Antibody Fv variants against a Micrococcales VOC family protein

The target is a VOC family protein from Micrococcales, or possibly one domain of it, with this sequence: MRLGMITLDTLDPAPVAAWWAELLGGALNDVGGTGEFLVLSGAIPGINLGFAKVPDPTPGKNLIHLDFDLEAGEEREALLNSVRAAGAEHQAHHEFPGIQWDVFTDPFGTVFCIGDAHD

The site spans helices, strands and the adjoining loops. The binder is an antibody Fv, which starts as: VH: QVQLVQSGAEVKKPGASVKVSCKASGYTSTNLTIHWVRQAPGQGLEWMGRISLIMGVAKYAPRLQDRVTMTRDTSTSTVYMELSSLRSEDTAVYYCARWDDVDGMDYWGQGTTVTVSS VL: DVVMTQSPLSLPVTLGQPASISCKSSQSLVDNYGFTNLHWFQQRPGQSPRRLIYKVSKRDSGVPDRFSGSGSGTDFTLKISRVEAEDVGVYYCMQLLQGLYTFGQGTRLEIK

Predicted complex (target, then binder):
């Protein structure tokens, strides 16, 4: 088996998908043309990010995190500032020898992390 | 109606930097990612990178990532592409562009000629 | 890195006849759910490029129906059913994979 997609449940896929497309790049695909299932393709290596309309998204902190790392040549503080300016809320900074990450909540309640590039 | 208007032609010496602007107007979407594409004389198109006008997040072609910087100014709806450590092979026409894969529309700036000569 | 290879590089065509341009990628462009971000651009002499076809086979607004795209995996084709004088220019395929875009080297279409 290969992981093909990670799907975020939401009341409204359009604004959620747009926010993530602006962050990650790639192309949005409206499956079936109804706006109820949007797929971001061509952004994350090897997988898609999905946005599915559901009547009752799970409340509270998401059980599964998306952990992103900076790519070579990206400036950490500039990226974190852009993410905050786009409406994400910074929750925490964690640091250990040789590893750091920052925890955010997107404007729609999904928790995700941004770490450094790894060797 | 979306329009992309670029800054004027530039002549630079090797080792200098150039900063090209691209002003977006007539858009109604909250999603506005601007791509930069260049074309050396007699050559094909080369993608340089993209920047989100709204979020300010950029991604660069690996071959250029050490020399290219893209920035934006939301108050003027303008994105900038800066290329440093210029070489003669950077002589090209530089385009900004927007592609929309949902509504089937694309928009290109008029192009900015950058000439690098000693 | 994904390499996009076009053939032919130069395509002389008699007015009113069909034309076909090939684009091949060094790796599959079909993602795990069958989405394929392969596009075709036209650049007429002295003009900015414009997109003709997106996502393999979808025509951009205002593009004549004599242009069609097809293909899958690594092999893609742009067809012009009847070449007109205004079709002179250079045609590029472009892919999006892993957040990176790559153009093919271009195919120059000329009327002979």
């Amino acid at each position: 088996m290969r992981l093909g997609m990670i799907t975020l449940d939401t009341l409204d896929p359009a604004p959620v998908a747009a926010w993530w497309a602006e962050l990650l790049g790639g192309a949005l695909n409206d499956v079936g043309g109804t706006g109820e299932f949007l797929v971001l393709s061509g952004a994350i290596p090897g997988i898609n990010l999905g946005f599915a309309k559901v009547p009752d998204p799970t409340p509270g902190k998401n059980l599964i995190h998306l952990d992103f790392d900076l790519e070579a040549g990206e400036e950490r503080e500039a990226l974190l500032n852009s993410v905050r300016a786009a409406g994400a809320e910074h929750q925490a900074h964690h640091e250990f020898p040789g590893i750091q990450w920052d925890v955010f909540t997107d404007p729609f309640g999904t928790v995700f992390c941004i770490g450094d590039a790894h060797d | 109606q979306v329009q992309l208007v670029q800054s004027g032609a530039e002549v630079k010496k090797p080792g200098a930097s150039v900063k090209v602007s691209c002003k977006a107007s007539g858009y109604t979407s909250t999603n506005l990612t601007i791509h930069w594409v260049r074309q050396a004389p007699g050559q094909g198109l080369e993608w340089m990178g993209r920047i989100s006008l709204i979020m300010g997040v950029a991604k660069y072609a690996p071959r250029l990532q050490d020399r290219v910087t893209m920035t934006r100014d939301t108050s003027t709806s303008t994105v900038y592409m800066e290329l440093s450590s210029l070489r003669s092979e950077d002589t090209a026409v530089y385009y900004c562009a927007r592609w929309d894969d949902v509504d089937g529309m694309d928009y290109w700036g008029q192009g900015t000629t950058v000439t690098v000569s000693s | 890195d994904v390499v996009m290879t076009q053939s032919p590089l130069s395509l002389p065509v008699t007015l009113g006849q069909p034309a076909s341009i090939s684009c091949k990628s060094s790796q599959s462009l079909v993602d795990n759910y069958g989405f394929t971000n392969l596009h075709w651009f036209q650049q007429r002499p002295g003009q900015s490029p414009r997109r003709l076809i997106y996502k393999v086979s979808k025509r951009d607004s205002g593009v004549p129906d004599r242009f069609s795209g097809s293909g899958s995996g690594t092999d893609f084709t742009l067809k012009i059913s009847r070449v007109e004088a205004e079709d002179v220019g250079v045609y590029y395929c472009m892919q999006l994979l892993q957040g990176l875009y790559t153009f093919g080297q271009g195919t120059r279409l000329e009327i002979k």

Nothing here is measured experimentally; structures and binding effects alike are computed predictions. Numbering is sequential along each chain and follows no antibody scheme. Antibody residues carry VH or VL, and unprefixed residues belong to the target.

In the starting model, VH faces the helical side of the site, with VH L32, T33, R50 and S52 hydrogen bonding to E22 and VH M55 lying against W19, E22, L23 and A86. VL covers the strands and loops, with CDR-L1 around M5, S41 and N48, and CDR-L3 around G42 and P45. Each mutant is built on the running best and compared with it.

VH S52->H is predicted to bind worse than the start, which remains the running best. This CDR-H2 serine hydrogen bonds to the helical residue E22, whereas the histidine cannot be placed reliably. An imidazole may be too large for a spot that suits a hydroxyl.

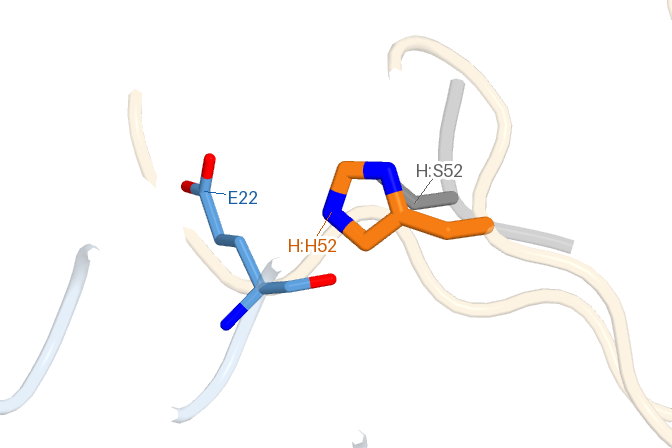
VH S52->H beside target E22, with the old side chain in gray, the new one in orange and the target in blue. Throughout, dashed lines are the polar contacts of just the one model drawn; the description keeps to bonds found in a majority of the models.

VL Y33->Q makes predicted binding stronger and is carried forward. The CDR-L1 tyrosine rests against M5. Glutamine keeps that contact and also reaches N48, hydrogen bonding to it. A flexible amide probably complements this strand asparagine better than the ring does.

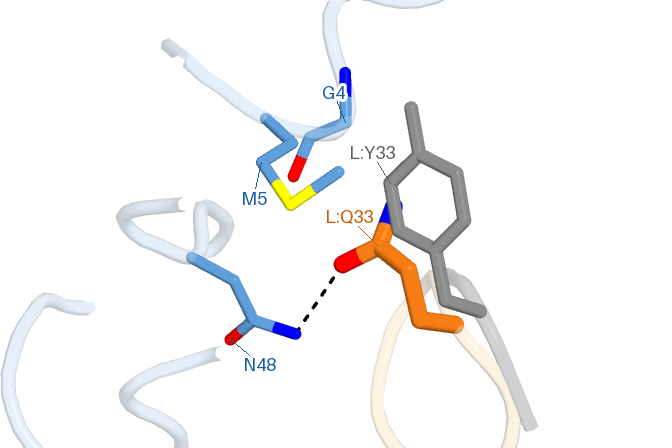
VL Y33->Q with target G4, M5 and N48.

VL Q98->D outperforms the running best in silico and takes its place. Either residue at this CDR-L3 position touches P45 and makes a main-chain hydrogen bond with the G42 backbone, so the local contacts do not explain the gain. Elsewhere, VH V57 now meets L79 and VL N32 bonds to the G4 backbone, which may reflect a small adjustment in how the Fv sits.

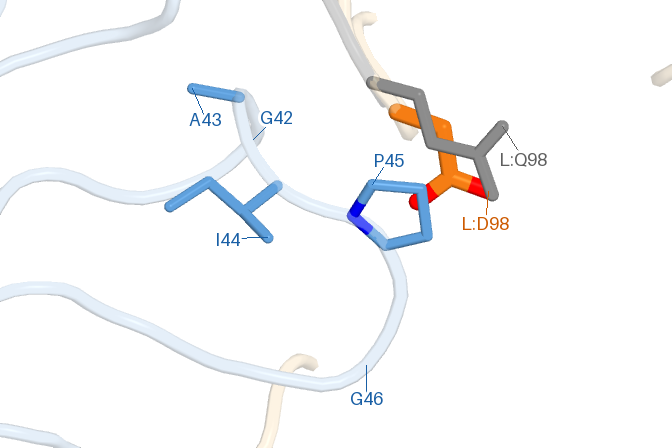
VL Q98->D with the target loop from G42 to G46.

VL N32->S is predicted to be neutral, and the asparagine stays. From CDR-L1 it touches G4 and hydrogen bonds to R2 and the backbones of G4 and G46. Serine retains only the G4 bond, and VH V57 leaves L79. The lost bonds may be worth little because water can satisfy the same groups.

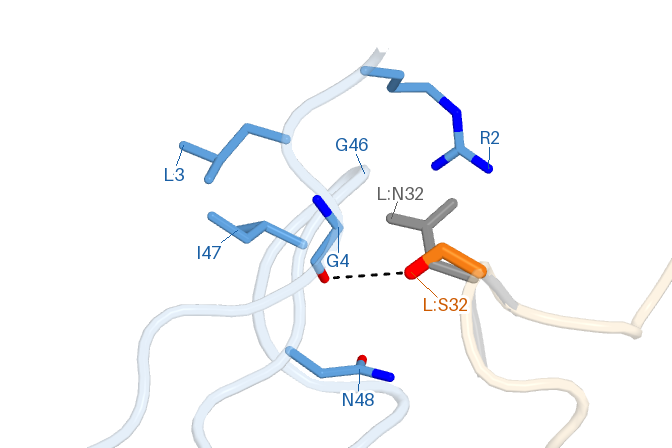
VL N32->S with target R2 to G4 and G46 to N48.

With VH M55->F the modelled interaction gets weaker, so methionine is retained in CDR-H2. Phenylalanine keeps the contacts with W19, E22, L23 and A86, adds V83, and bonds through its backbone to S82. However, VH R50 loses its bond to the E22 backbone and VH V57 loses L79. The rigid ring seems to fit against these helices only at its neighbors' expense.

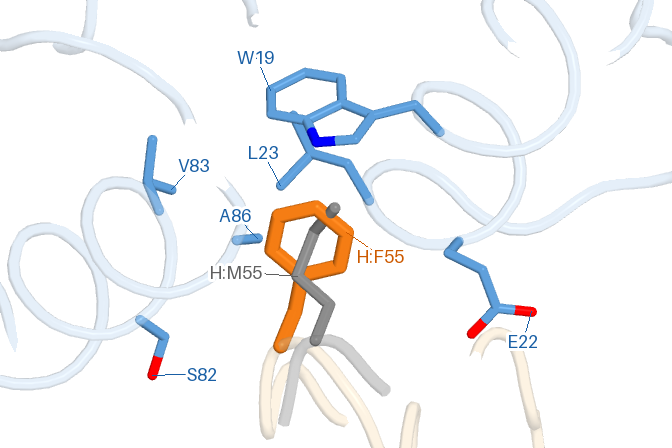
VH M55->F among target W19, E22, L23, S82, V83 and A86.

The mutant VH N31->R/K59->V/V102->T is predicted to bind far worse and is dropped. In CDR-H1, arginine keeps the asparagine's contact with A18 and adds a salt bridge to E22. But valine in CDR-H2 gives up the lysine's salt bridge to E71, threonine in CDR-H3 gives up the contact with L28, and VH V57 leaves L79. These losses plausibly outweigh the new ion pair, though the replacements cannot be judged separately.

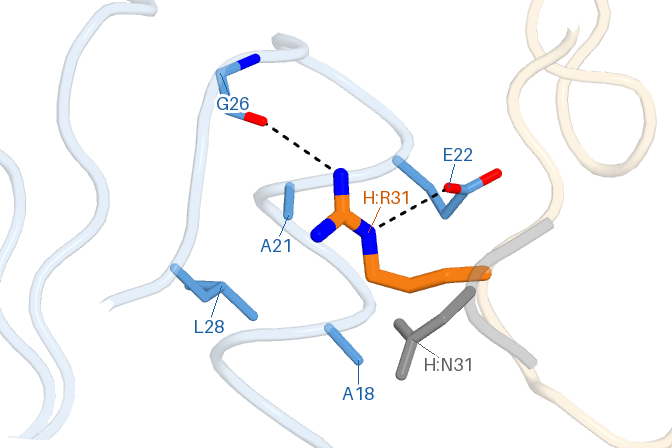
VH N31->R with target A18, A21, E22, G26 and L28.

VH V102->L is predicted to be beneficial and joins the running best. Valine reaches only L28, while the longer leucine lies along the strand over L28, N29 and D30. VL Q33 also gains a bond to the G4 backbone. Burying more of the strand is the likely benefit.

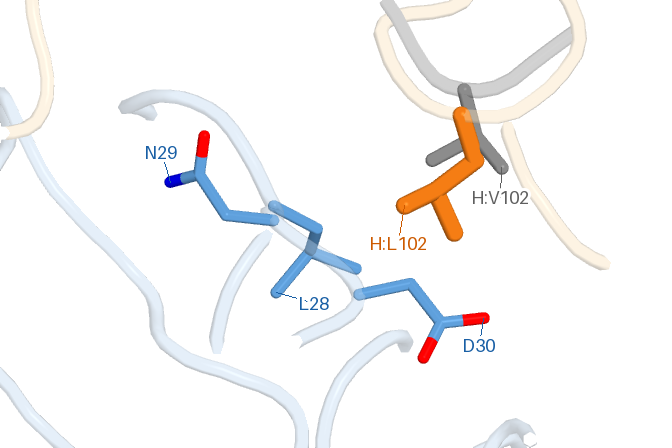
VH V102->L with target L28, N29 and D30.

For VH T33->Q/I54->T/D101->F, predicted binding is stronger, and all three replacements are kept. In CDR-H1, glutamine trades the threonine's hydrogen bond to E22 for one to the A21 backbone. In CDR-H2, where isoleucine has no lasting contact, the new threonine supplies a bond to E22. In CDR-H3, phenylalanine sits on A27 as the aspartate does, and a nonpolar ring may suit that alanine better than a carboxylate. Any of these could contribute, and none is tested alone.

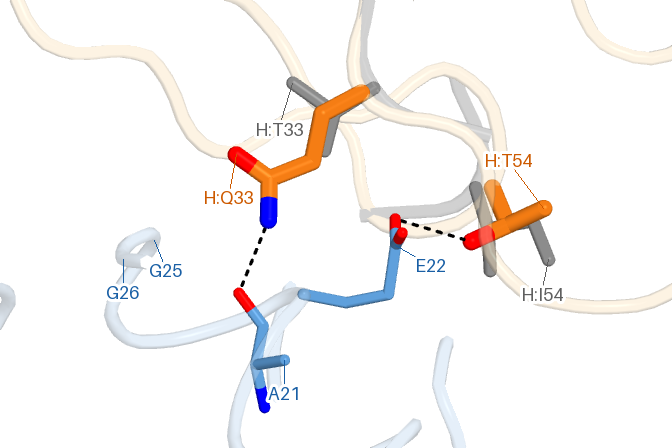
VH T33->Q/I54->T with target A21, E22, G25 and G26.

VL L96->I underperforms in silico, leaving leucine in CDR-L3. Leucine spans G26 and G42, whereas isoleucine touches only G42. New hydrogen bonds to the target backbone, from VH R50 to L23, VL G99 to A43 and VL Y101 to G26, do not compensate. Branching close to the main chain may fit these loop glycines less well.

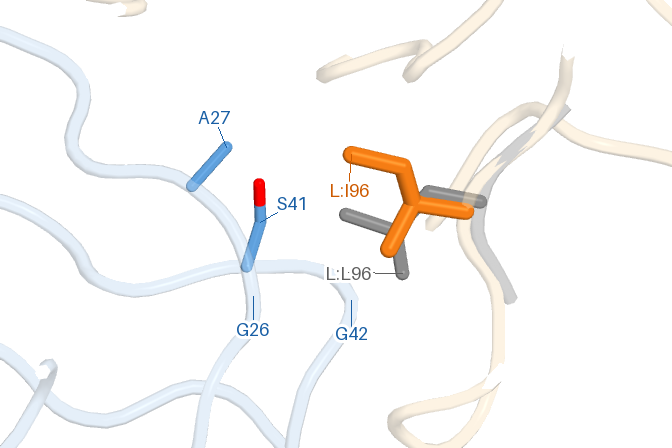
VL L96->I with target G26, A27, S41 and G42.

VL N32->Q leaves the modelled interaction about the same and is not adopted. In the running best, the asparagine bonds to R2 and touches G4. Glutamine stays on G4 but exchanges the R2 bond for contact with G46 and a bond to its backbone. As with serine, the exact polar partner appears to matter little.

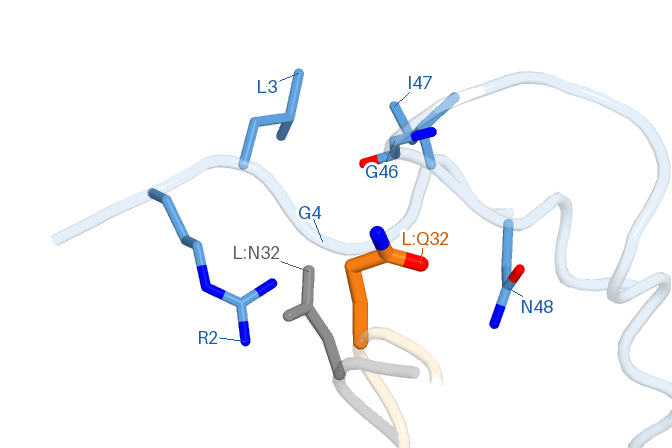
VL N32->Q with target R2 to G4 and G46 to N48.

Predicted binding is much weaker for VH N31->S/VL Q33->I/VL L96->V, which is set aside. The serine rests on E22, where asparagine only grazes A18 and E22, and the valine keeps the leucine's contacts with G26 and G42. The isoleucine, unable to make a side-chain hydrogen bond, leaves M5 and N48 for V39, while VL F35 loses V39 and S41. Bonds to the target backbone do appear, from VH R50 to L23, VL N32 to G4 and VL Y101 to G26. Disruption of CDR-L1 on the strands is a reasonable explanation, but this mutant does not isolate it.

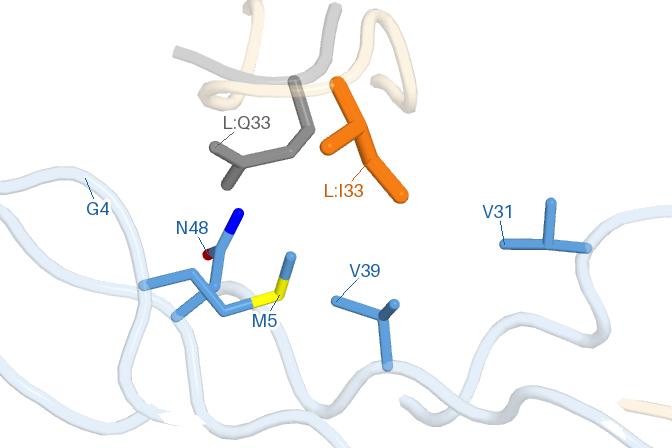
VL Q33->I with target G4, M5, V31, V39 and N48.

VH S52->K is predicted to be strongly deleterious, so serine remains. Serine nestles against E22 and hydrogen bonds to it, while the model finds no dependable placement for lysine. A positive charge beside a glutamate looks attractive, but there is probably too little room for so long a side chain.

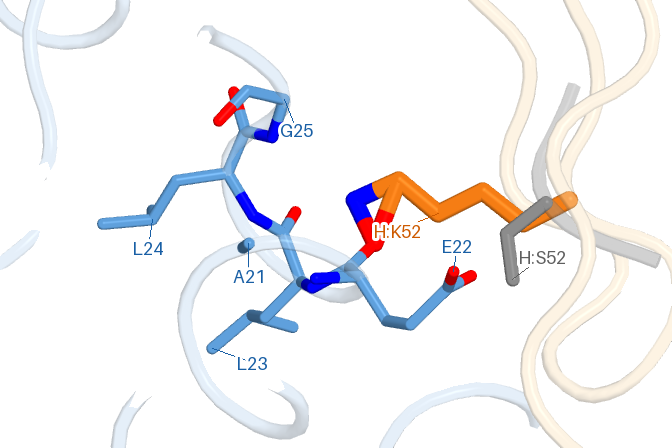
VH S52->K with target A21 to G25.

The modelled interaction also weakens with VH R50->Y, and arginine is retained. From CDR-H2 it donates a hydrogen bond to the E22 backbone. Tyrosine merely brushes L24 and G25, and VH S52 no longer sits closely against E22. Arginine's reach and charge presumably suit a backbone carbonyl near the end of the helix.

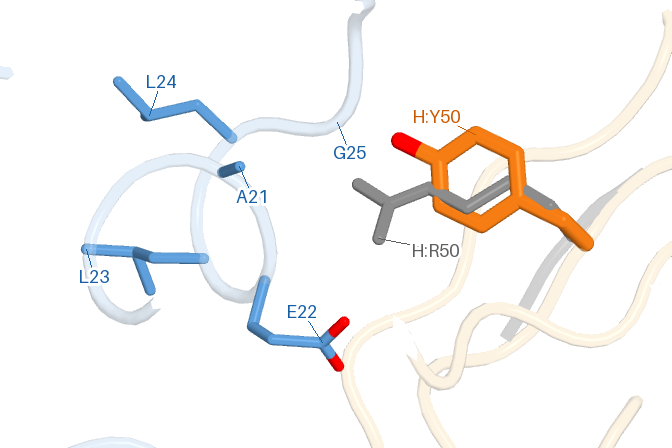
VH R50->Y with target A21 to G25.

VH S52->N underperforms the running best in silico and is not kept. Asparagine still touches E22, but its hydrogen bond goes to the backbone. VH R50 loses its own bond to that backbone, and VH Q33 switches to it from A21. Even a modestly larger polar residue seems to upset this network, consistent with the histidine and lysine results.

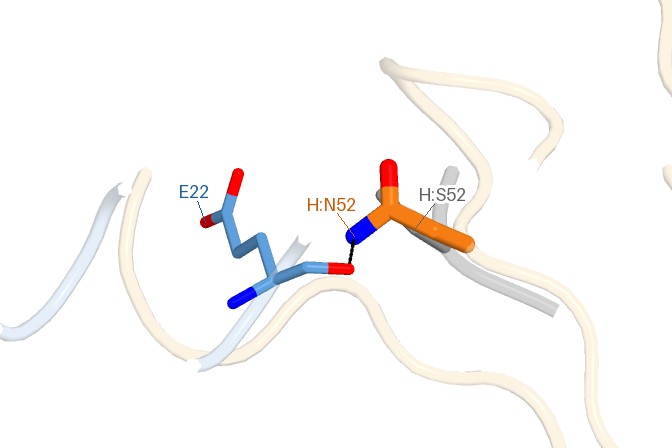
VH S52->N beside target E22.

VH N31->I/VH M55->I/VL D98->Y is predicted to bind much worse, and the running best stands. VH I31 makes fuller contact with A18 and E22 than the asparagine, and VL Y98 preserves the aspartate's contacts with G42 and P45. VH I55 keeps E22 and A86 but loses W19, L23 and the backbone bond to S82, and VH V57 comes off L79. Poorer packing against the helices is a likely cause, although the other replacements may share in it.

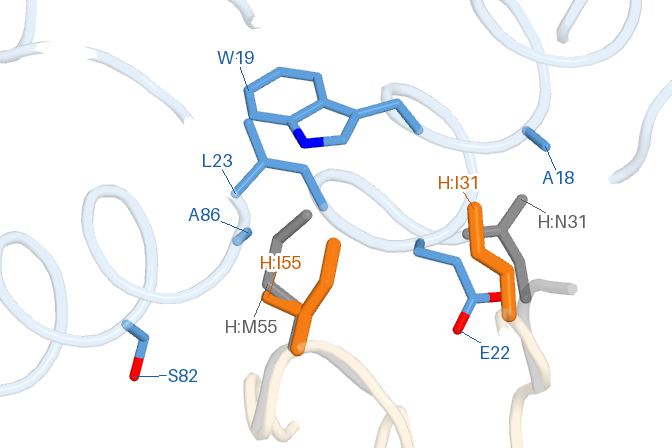
VH N31->I/M55->I with target A18, W19, E22, L23, S82 and A86.

The overall best design carries VH T33->Q/I54->T/D101->F/V102->L and VL Y33->Q/Q98->D. It is predicted to bind far better than the start, and its interface is modelled with confidence. Its sequence is: VH: QVQLVQSGAEVKKPGASVKVSCKASGYTSTNLQIHWVRQAPGQGLEWMGRISLTMGVAKYAPRLQDRVTMTRDTSTSTVYMELSSLRSEDTAVYYCARWDFLDGMDYWGQGTTVTVSS VL: DVVMTQSPLSLPVTLGQPASISCKSSQSLVDNQGFTNLHWFQQRPGQSPRRLIYKVSKRDSGVPDRFSGSGSGTDFTLKISRVEAEDVGVYYCMQLLDGLYTFGQGTRLEIK

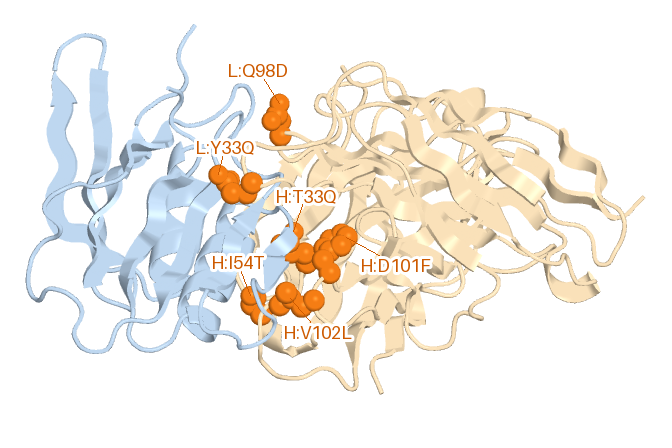
The whole final complex, with the target in pale blue, the Fv in pale orange and the side chains that differ from the start as orange spheres.

On the helical side of this target, the predictions favor a close polar network around E22: a small hydroxyl at VH 52 and arginine at VH 50, joined in the best design by VH Q33 on the A21 backbone and VH T54 on E22. They prefer flexible methionine at VH 55 against W19, L23 and A86, with VH V57 on L79 and VH K59 paired with E71. Along the strand from A27 to D30 they favor leucine at VH 102. VH F101 lies there too, though it, VH Q33 and VH T54 are supported only as a set.

For VL, the predictions favor an amide at position 33 facing N48, leucine at 96 across G26 and G42, and aspartate over glutamine at 98, with VL F35 left seated on the strands. VL 32 accepts asparagine, serine or glutamine about equally. The changes to avoid are a larger residue at VH 52, an aromatic ring at VH 50 or 55, and probably beta-branching at VH 55 or VL 96. In these models, an added contact tends not to pay when it displaces the contacts around it.